Interviewer: The target is a bacterial shikimate kinase, and the starting binder is a nanobody; each chain is numbered sequentially.

Target sequence: MTRIVIYGNSGSGKTTLAHSYAAKLKLKYLDLDTITWDAPGVRKKTSESIAALDSFIANHDHWVIEGCYGSIILEAAKSAQELIFLNPGIQTCLENCKARPWEPHKYDSKESQDKNLEMLLNWVTQYETREDEFSLKTHRAIFDSFTGKKVELKTRLEMQNKAGSM

Starting binder sequence: EVQLVESGGGLVQAGGSLRLSCAASGSIANYDVVGWYRQAPGKQRVVVASISSDGSTYYSNSVKGRFTISRDNAKNTVYLQMNSLKPEDTAVYYCWLMPRAEIFYWGQGTQVTVSS

The predicted pose of the binder on its target:
Amino acid sequence: MTRIVIYGNSGSGKTTLAHSYAAKLKLKYLDLDTITWDAPGVRKKTSESIAALDSFIANHDHWVIEGCYGSIILEAAKSAQELIFLNPGIQTCLENCKARPWEPHKYDSKESQDKNLEMLLNWVTQYETREDEFSLKTHRAIFDSFTGKKVELKTRLEMQNKAGSM
Amino acid sequence: EVQLVESGGGLVQAGGSLRLSCAASGSIANYDVVGWYRQAPGKQRVVVASISSDGSTYYSNSVKGRFTISRDNAKNTVYLQMNSLKPEDTAVYYCWLMPRAEIFYWGQGTQVTVSS
Repeated sequence: MTRIVIYGNSGSGKTTLAHSYAAKLKLKYLDLDTITWDAPGVRKKTSESIAALDSFIANHDHWVIEGCYGSIILEAAKSAQELIFLNPGIQTCLENCKARPWEPHKYDSKESQDKNLEMLLNWVTQYETREDEFSLKTHRAIFDSFTGKKVELKTRLEMQNKAGSM
Repeated sequence: EVQLVESGGGLVQAGGSLRLSCAASGSIANYDVVGWYRQAPGKQRVVVASISSDGSTYYSNSVKGRFTISRDNAKNTVYLQMNSLKPEDTAVYYCWLMPRAEIFYWGQGTQVTVSS
């Protein structure tokens, strides 16, 4: 069984690495954003998101799950064989967010994406000073408490090497 | 889809207090993070304070100890209590929320002017 959890700050490269794993190892991919929201963008209760997570895990033997939601990551980690923490630093996360291409699945227009970018960059800089489930503090605690196979990747090169070694 | 309306701004002397309110059209209990940012003329927007669904708060260093954020989920309202106001707190204050990770909505803003 191949069951991988990838997590970190916005802009840390989670989606890129998770897609690479899913394609190369033929894993079922889950973006935690897809189970945390109801249309029209209403956040589900954590218990409802956990139930959706549990259903995904029950229906698939081989998967990669990625996200930033500490409470949901901690639950997914209970079923994971490997935990991958992407922590390339604030500056790298900022650069990655600025370099994102047009994302029509998230935004109504490029103008909307550009306006949202200013708030997103501010959000990314709070990672090391926040204390909620999106914070470095929470992500570090999850990493430290995990007893299985785990790795913290701190540079773009480490992430590229990890993707190439699968 | 979510509408946010700020109120409570105005002119106040340095050392004074104001309480800002933000009324949301949808339930704020369902959002991971709600908060306030401000923009002074010719300056970049800066986050002032936020409160997460688990009750955790964040304050920028410039306001920590002077400002208090709170939420009343039953009234769908976010508050910012601003004490010991300084002229450098003069800005338009905007309520914001994150209804989906990395996606932000904000209101029209309310002017706060602190005279020396």

Every structure and every verdict on binding here is computed by a model judging the interface, not measured.

Does Glu102Trp/Ile103Phe, in CDR3, turn this nanobody into a better or a worse binder?

Designer: A much worse binder, by prediction. In the starting design, Glu102 forms salt bridges with the target's Arg100 and Lys106, hydrogen-bonds to its Ser10 and packs on its Leu120, while its backbone hydrogen-bonds to Asn116. The neighbouring Ile103 packs on the target's Tyr107. With both mutations, neither residue can be placed reliably. Tryptophan brings bulk but no negative charge, which may be part of the problem, though the pair can't be separated. The start remains the current lead.

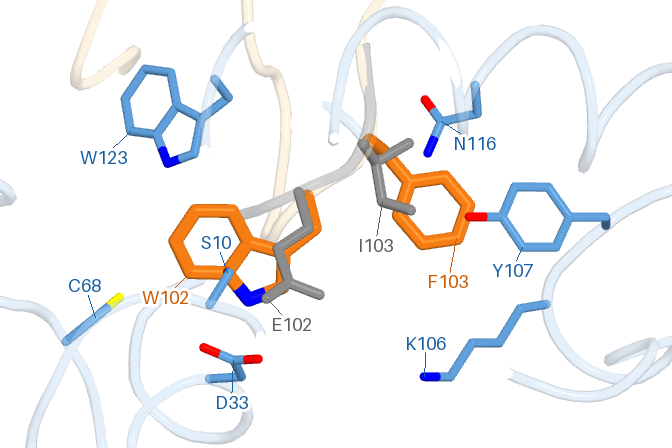
Glu102Trp/Ile103Phe near the target's Ser10, Lys106, Tyr107 and Asn116, with the old side chains gray, the new ones orange and the target's residues blue. These views use one predicted model apiece and draw its polar contacts as dashes; only those that persist from model to model count as bonds in the text.

Interviewer: Next, CDR2. How does Ser52Pro/Tyr58Lys compare with the current lead?

Designer: It probably underperforms it. Ser52 hydrogen-bonds to the target's Asp132, and Tyr58 packs on its Gln126. Pro52 keeps no lasting contact, and Lys58 only grazes the target's Glu131 and Asp132. Nearby, the binder's Arg45 and Val47 lose their packing on the target's Glu118 and Asn122, although Arg45's backbone gains a hydrogen bond to Gln126. Proline has no hydroxyl to replace serine's, a plausible factor, but the two changes came together. The lead is unchanged.

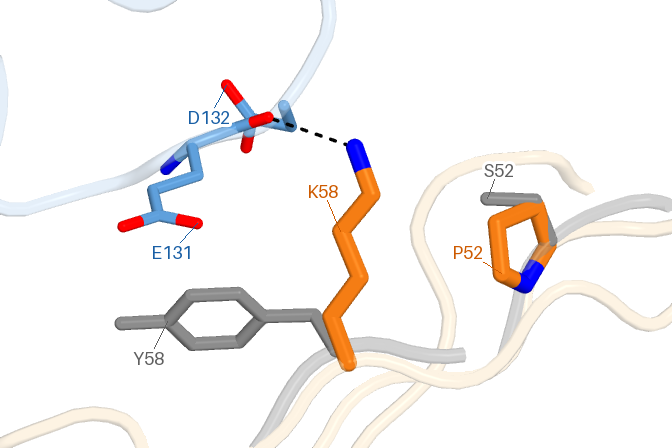
Ser52Pro/Tyr58Lys beside the target's Glu131 and Asp132, with the old binder laid onto the new pose.

Interviewer: Is Asn30Ser, in CDR1, deleterious to binding?

Designer: No, it is predicted to be neutral. Asn30 packs on the target's Val42 and shares a backbone-to-backbone hydrogen bond with its Arg43. Ser30 gives those up but packs on Arg43 instead. One small polar residue replaces another, which probably explains how little changes. The mutation isn't carried forward.

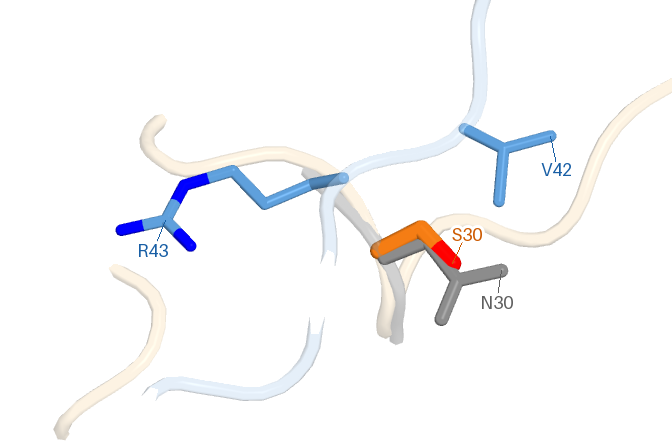
Asn30Ser beside the target's Val42 and Arg43.

Interviewer: How does the Arg100Gly/Ala101Pro candidate, in CDR3, compare in affinity for the target?

Designer: It falls short of the current lead in the predictions. Arg100 packs on the target's Trp37, whereas Gly100 scarcely reaches it. Ala101 packs on the target's Tyr69, and Pro101 actually covers more, adding Cys68 and Phe134. Elsewhere, the binder's Arg45 loses its salt bridge with the target's Glu118. Glycine has no side chain to cover Trp37, and that may outweigh the gain at 101, but nothing here isolates either change. The start still leads.

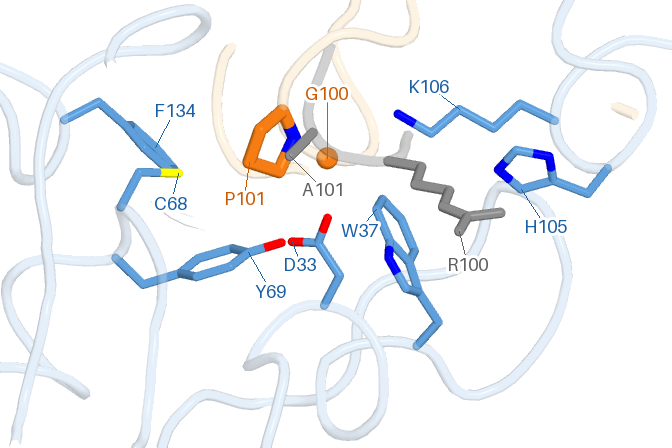
Arg100Gly/Ala101Pro near the target's Trp37, Cys68, Tyr69 and Phe134.

Interviewer: Staying in that loop, does Pro99Met/Arg100Met make a better or a worse binder?

Designer: A better binder, by prediction, and the new current lead. Pro99 made only light contact with the target's Trp37 and Gly41; Met99 packs on both and on Pro40. Met100 keeps the packing on Trp37 that Arg100 had. The binder's Ala101 gains a backbone hydrogen bond to the target's Tyr69, and Asp32 now packs there too. Some CDR2 and framework contacts disappear. Long, nonpolar methionines probably suit the Trp37 surface, though this candidate doesn't show which one matters.

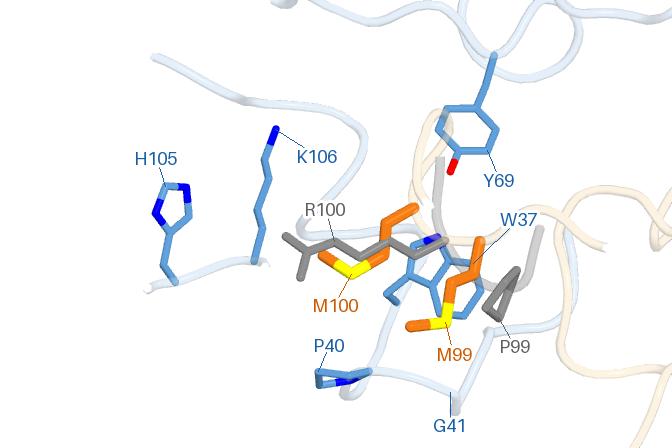
Pro99Met/Arg100Met against the target's Trp37, Pro40, Gly41 and Tyr69.

Interviewer: With both methionines in place, how does Glu102Gln/Phe104Leu affect the binder?

Designer: It probably underperforms the current lead by a wide margin. Before the change, Glu102 pairs with the target's Arg100 and Lys106, and Phe104 packs on its Met119, Leu120 and Trp123. Both binder residues also make backbone hydrogen bonds to Asn116. Afterwards, neither new residue has a trustworthy position. Glutamine is neutral, so it can't form those salt bridges, a likely contributor, but the share due to Leu104 is unknown. The lead stays as it was.

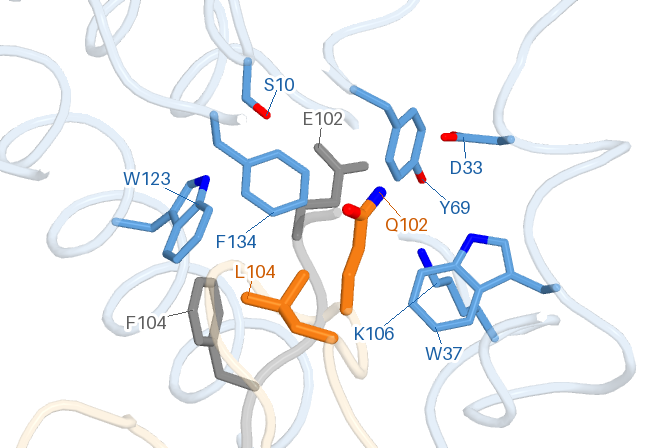
Glu102Gln/Phe104Leu near the target's Lys106, Trp123 and Phe134.

Interviewer: Is Ser56Thr, in CDR2, deleterious?

Designer: No; it is predicted to be advantageous, and it becomes the current lead. Ser56 had no stable contact with the target, while Thr56 packs on its Glu131 and Asp132. The binder's Asp32 loses packing on the target's Trp37, evidently an affordable loss. Threonine's extra methyl group likely supplies the new contact while keeping the hydroxyl.

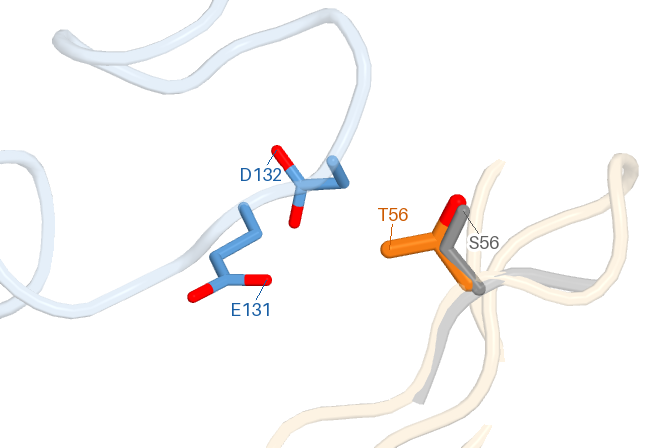
Ser56Thr beside the target's Glu131 and Asp132, with the old binder laid onto the new pose.

Interviewer: What if residue 99 goes back to proline, as Met99Pro, with Met100 and Thr56 kept?

Designer: That candidate falls far short of the current lead in the predictions. Met99 packs on the target's Trp37 and Gly41, while Pro99 makes only faint contact with Trp37 and Arg43. The binder's Asp32 also loses its hydrogen bond and packing at the target's Tyr69 and sits near the like-charged Glu133. Proline's shorter side chain probably can't cover the Trp37 surface. This isolates residue 99: with Met100 present, methionine is strongly preferred there. It isn't carried forward.

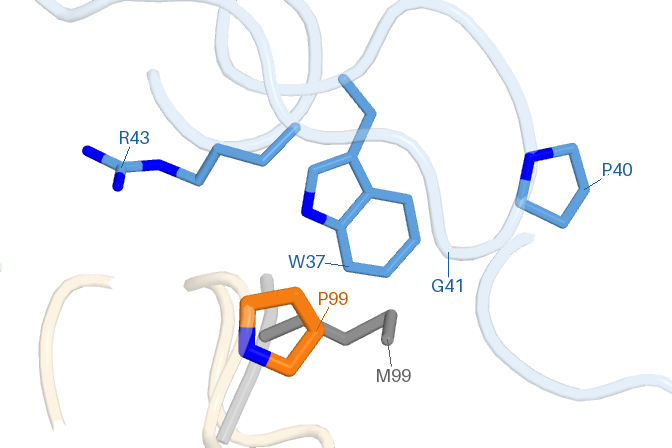
Met99Pro near the target's Trp37, Pro40, Gly41 and Arg43.

Interviewer: Does Phe104Trp, a larger aromatic in CDR3, make a better or a worse binder?

Designer: A much worse binder, by prediction. Phe104 packs on the target's Met119, Leu120 and Trp123. Trp104 keeps the backbone hydrogen bond to Asn116 and the packing on Met119 and Trp123, but trades Leu120 for Asn116. The binder's Trp96 also loses its packing on Trp123, while Ser50 and Ser52 gain hydrogen bonds to the target's Arg130. Tryptophan may simply be too large here, though the contacts don't fully account for so big a drop. The lead holds.

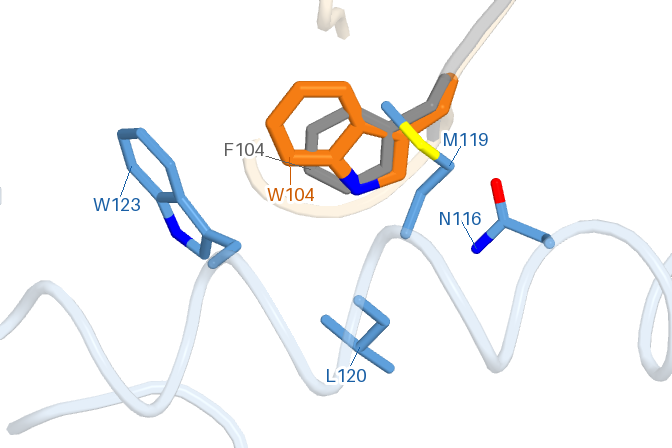
Phe104Trp against the target's Asn116, Met119, Leu120 and Trp123.

Interviewer: How does Ser52Tyr, in CDR2, compare with the current lead?

Designer: It probably underperforms it badly, despite better local contacts. Ser52 only brushes the target's Asp132, while Tyr52 packs on it and hydrogen-bonds to it. But other binder residues lose packing: Val33 on the target's Phe134, Arg45 on Glu118 and Thr56 on Glu131. The added bulk may disturb these neighbours, yet the contacts alone don't explain the size of the fall. The lead is unchanged.

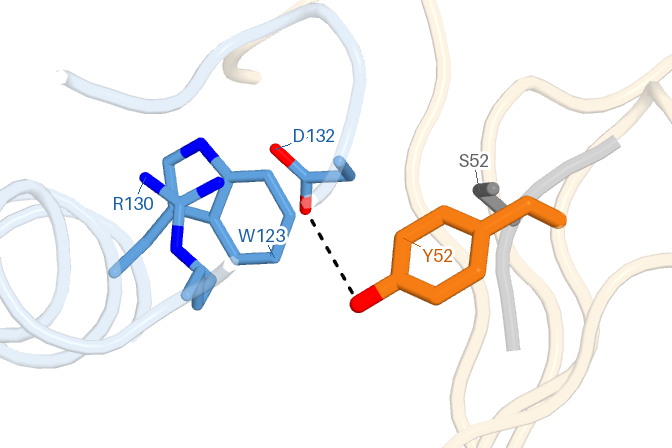
Ser52Tyr near the target's Trp123, Arg130 and Asp132.

Interviewer: Is Glu102Met, on its own, deleterious?

Designer: Yes, deleterious by prediction. Met102 still packs on the target's Leu120, adds packing on Arg100 and Lys106, and keeps the backbone hydrogen bond to Asn116. What goes is the hydrogen bond to Ser10 and both salt bridges. Packing against two positively charged residues probably doesn't make up for losing the negative charge. Here residue 102 is changed alone, so the loss can be tied to it. Glu102 stays in the lead.

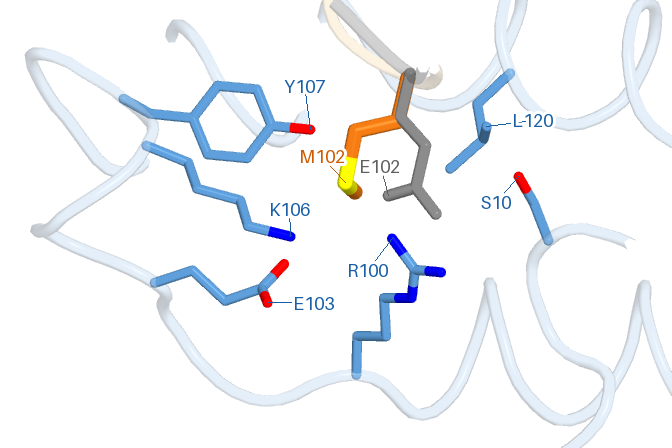
Glu102Met near the target's Ser10, Arg100, Lys106 and Leu120.

Interviewer: How does the Ala101Ser candidate, in CDR3, compare in affinity?

Designer: It matches the current lead closely in the predictions. Ala101 packs on the target's Tyr69 and makes a backbone hydrogen bond to it. Ser101 keeps both and adds a hydrogen bond to the target's Asp33. The contacts don't show why that addition brings no benefit. The small side chain is tolerated, but the lead keeps alanine.

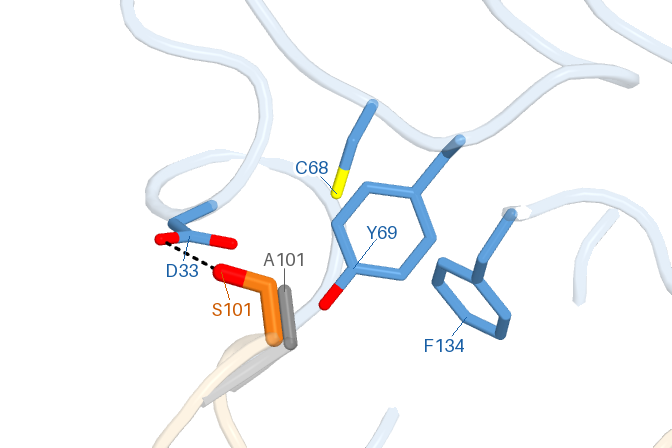
Ala101Ser near the target's Asp33, Cys68, Tyr69 and Phe134.

Interviewer: Does Tyr58Leu, in CDR2, make a better or a worse binder?

Designer: A much worse binder, by prediction. Tyr58 packs on the target's Thr129 and Arg130; Leu58 keeps only Arg130. Elsewhere in the binder, Val33 loses packing on the target's Phe134, and Met99 on Gly41. Leucine is smaller and has no aromatic ring, so it probably covers this surface less well. The lead keeps Tyr58.

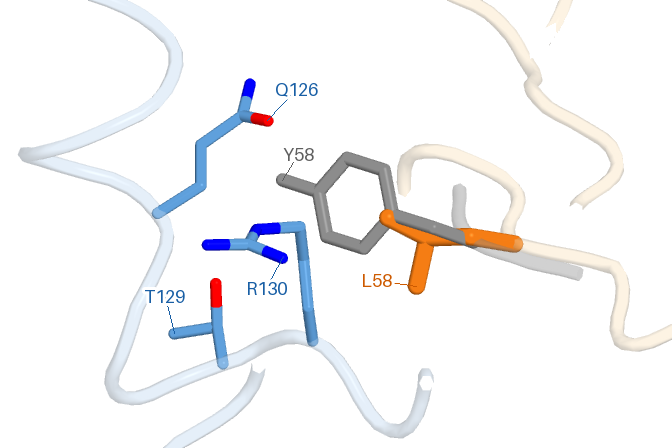
Tyr58Leu beside the target's Gln126, Thr129 and Arg130.

Interviewer: How does Ser53Arg, also in CDR2, affect the binder?

Designer: It probably outperforms the current lead and replaces it. Ser53 made only slight contact with the target's Arg43 and Glu133. Arg53 packs on Arg43 and hydrogen-bonds to Thr46, and the binder's Asn30 gains packing and a backbone hydrogen bond at Arg43. The cost is two like charges close together, Arg53 and the target's Arg43, plus Val33's packing on Phe134. Arginine's long polar side chain probably pays for this by reaching Thr46.

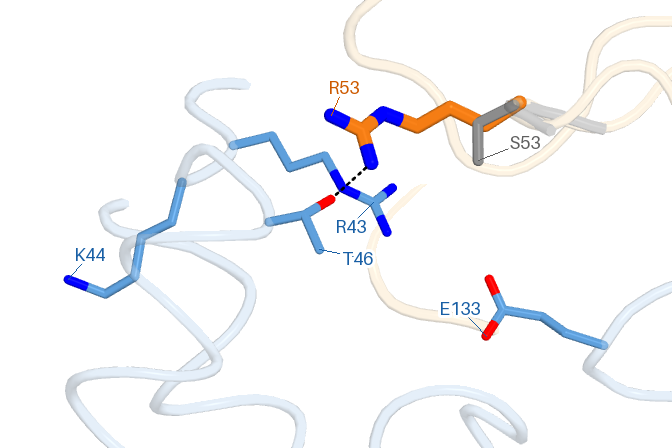
Ser53Arg near the target's Arg43, Lys44, Thr46 and Glu133.

Interviewer: Is Asp32Leu, in CDR1, deleterious to binding?

Designer: Yes, deleterious by prediction. Asp32 forms a salt bridge with the target's Arg43, hydrogen-bonds to its Tyr69, and packs on Tyr69 and Phe134. Leu32 packs on Trp37, Arg43 and Phe134 but has neither polar interaction. Asn30's contacts with Arg43 vanish too, although Ser50 and Ser52 gain hydrogen bonds to the target's Arg130 and Asp132. An uncharged leucine can't answer Arg43's positive charge, the likeliest reason for the loss. Asp32 stays.

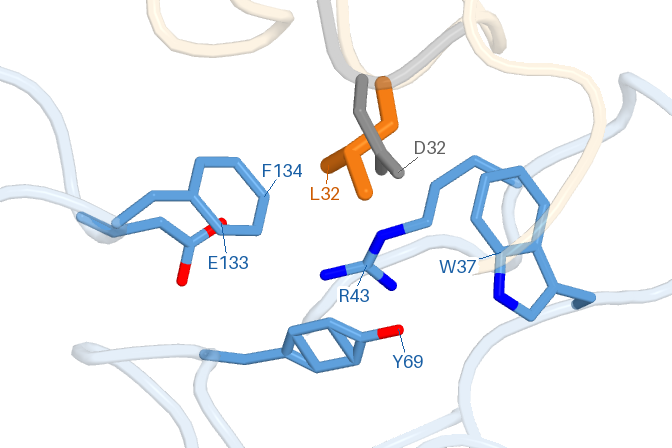
Asp32Leu near the target's Trp37, Arg43, Tyr69 and Phe134.

Interviewer: Which design stands as the overall best?

Designer: The one carrying Ser53Arg/Ser56Thr/Pro99Met/Arg100Met, predicted to bind far better than the start.

Final binder sequence: EVQLVESGGGLVQAGGSLRLSCAASGSIANYDVVGWYRQAPGKQRVVVASISRDGTTYYSNSVKGRFTISRDNAKNTVYLQMNSLKPEDTAVYYCWLMMMAEIFYWGQGTQVTVSS

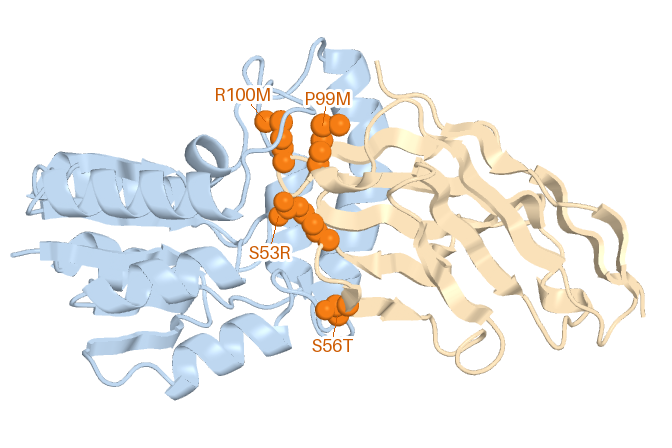
The whole final complex, with the target pale blue, the binder pale orange and the side chains that differ from the start shown as orange spheres.

Interviewer: So what does this target want from a binder?

Designer: The predictions favor negative charge in two places: Glu102, facing the target's Arg100 and Lys106, and Asp32, facing its Arg43. Methionine lost out at 102 and leucine at 32, even though both still packed on the target. Glutamine and tryptophan at 102 also did badly, but alongside other changes.

Two aromatic residues look important. Phe104 packs on the target's Met119, Leu120 and Trp123, and tryptophan is a poor substitute; leucine was tried only together with Glu102Gln. Tyr58 covers the surface around Thr129 and Arg130, where leucine fails; lysine was tried only with Ser52Pro.

At 99, a long nonpolar side chain suits Trp37, and proline doesn't. Met100 arrived with Met99, so its own value is unproven. In CDR2, Arg53 and Thr56 each help by prediction, while residue 52 is best left as serine: tyrosine hurts even as it gains contacts, and proline was tested only in a pair.

Residues 30 and 101 tolerate serine, so they offer some freedom. What to avoid is giving up a charge pair for greasy packing, or adding bulk just because it makes a new local contact.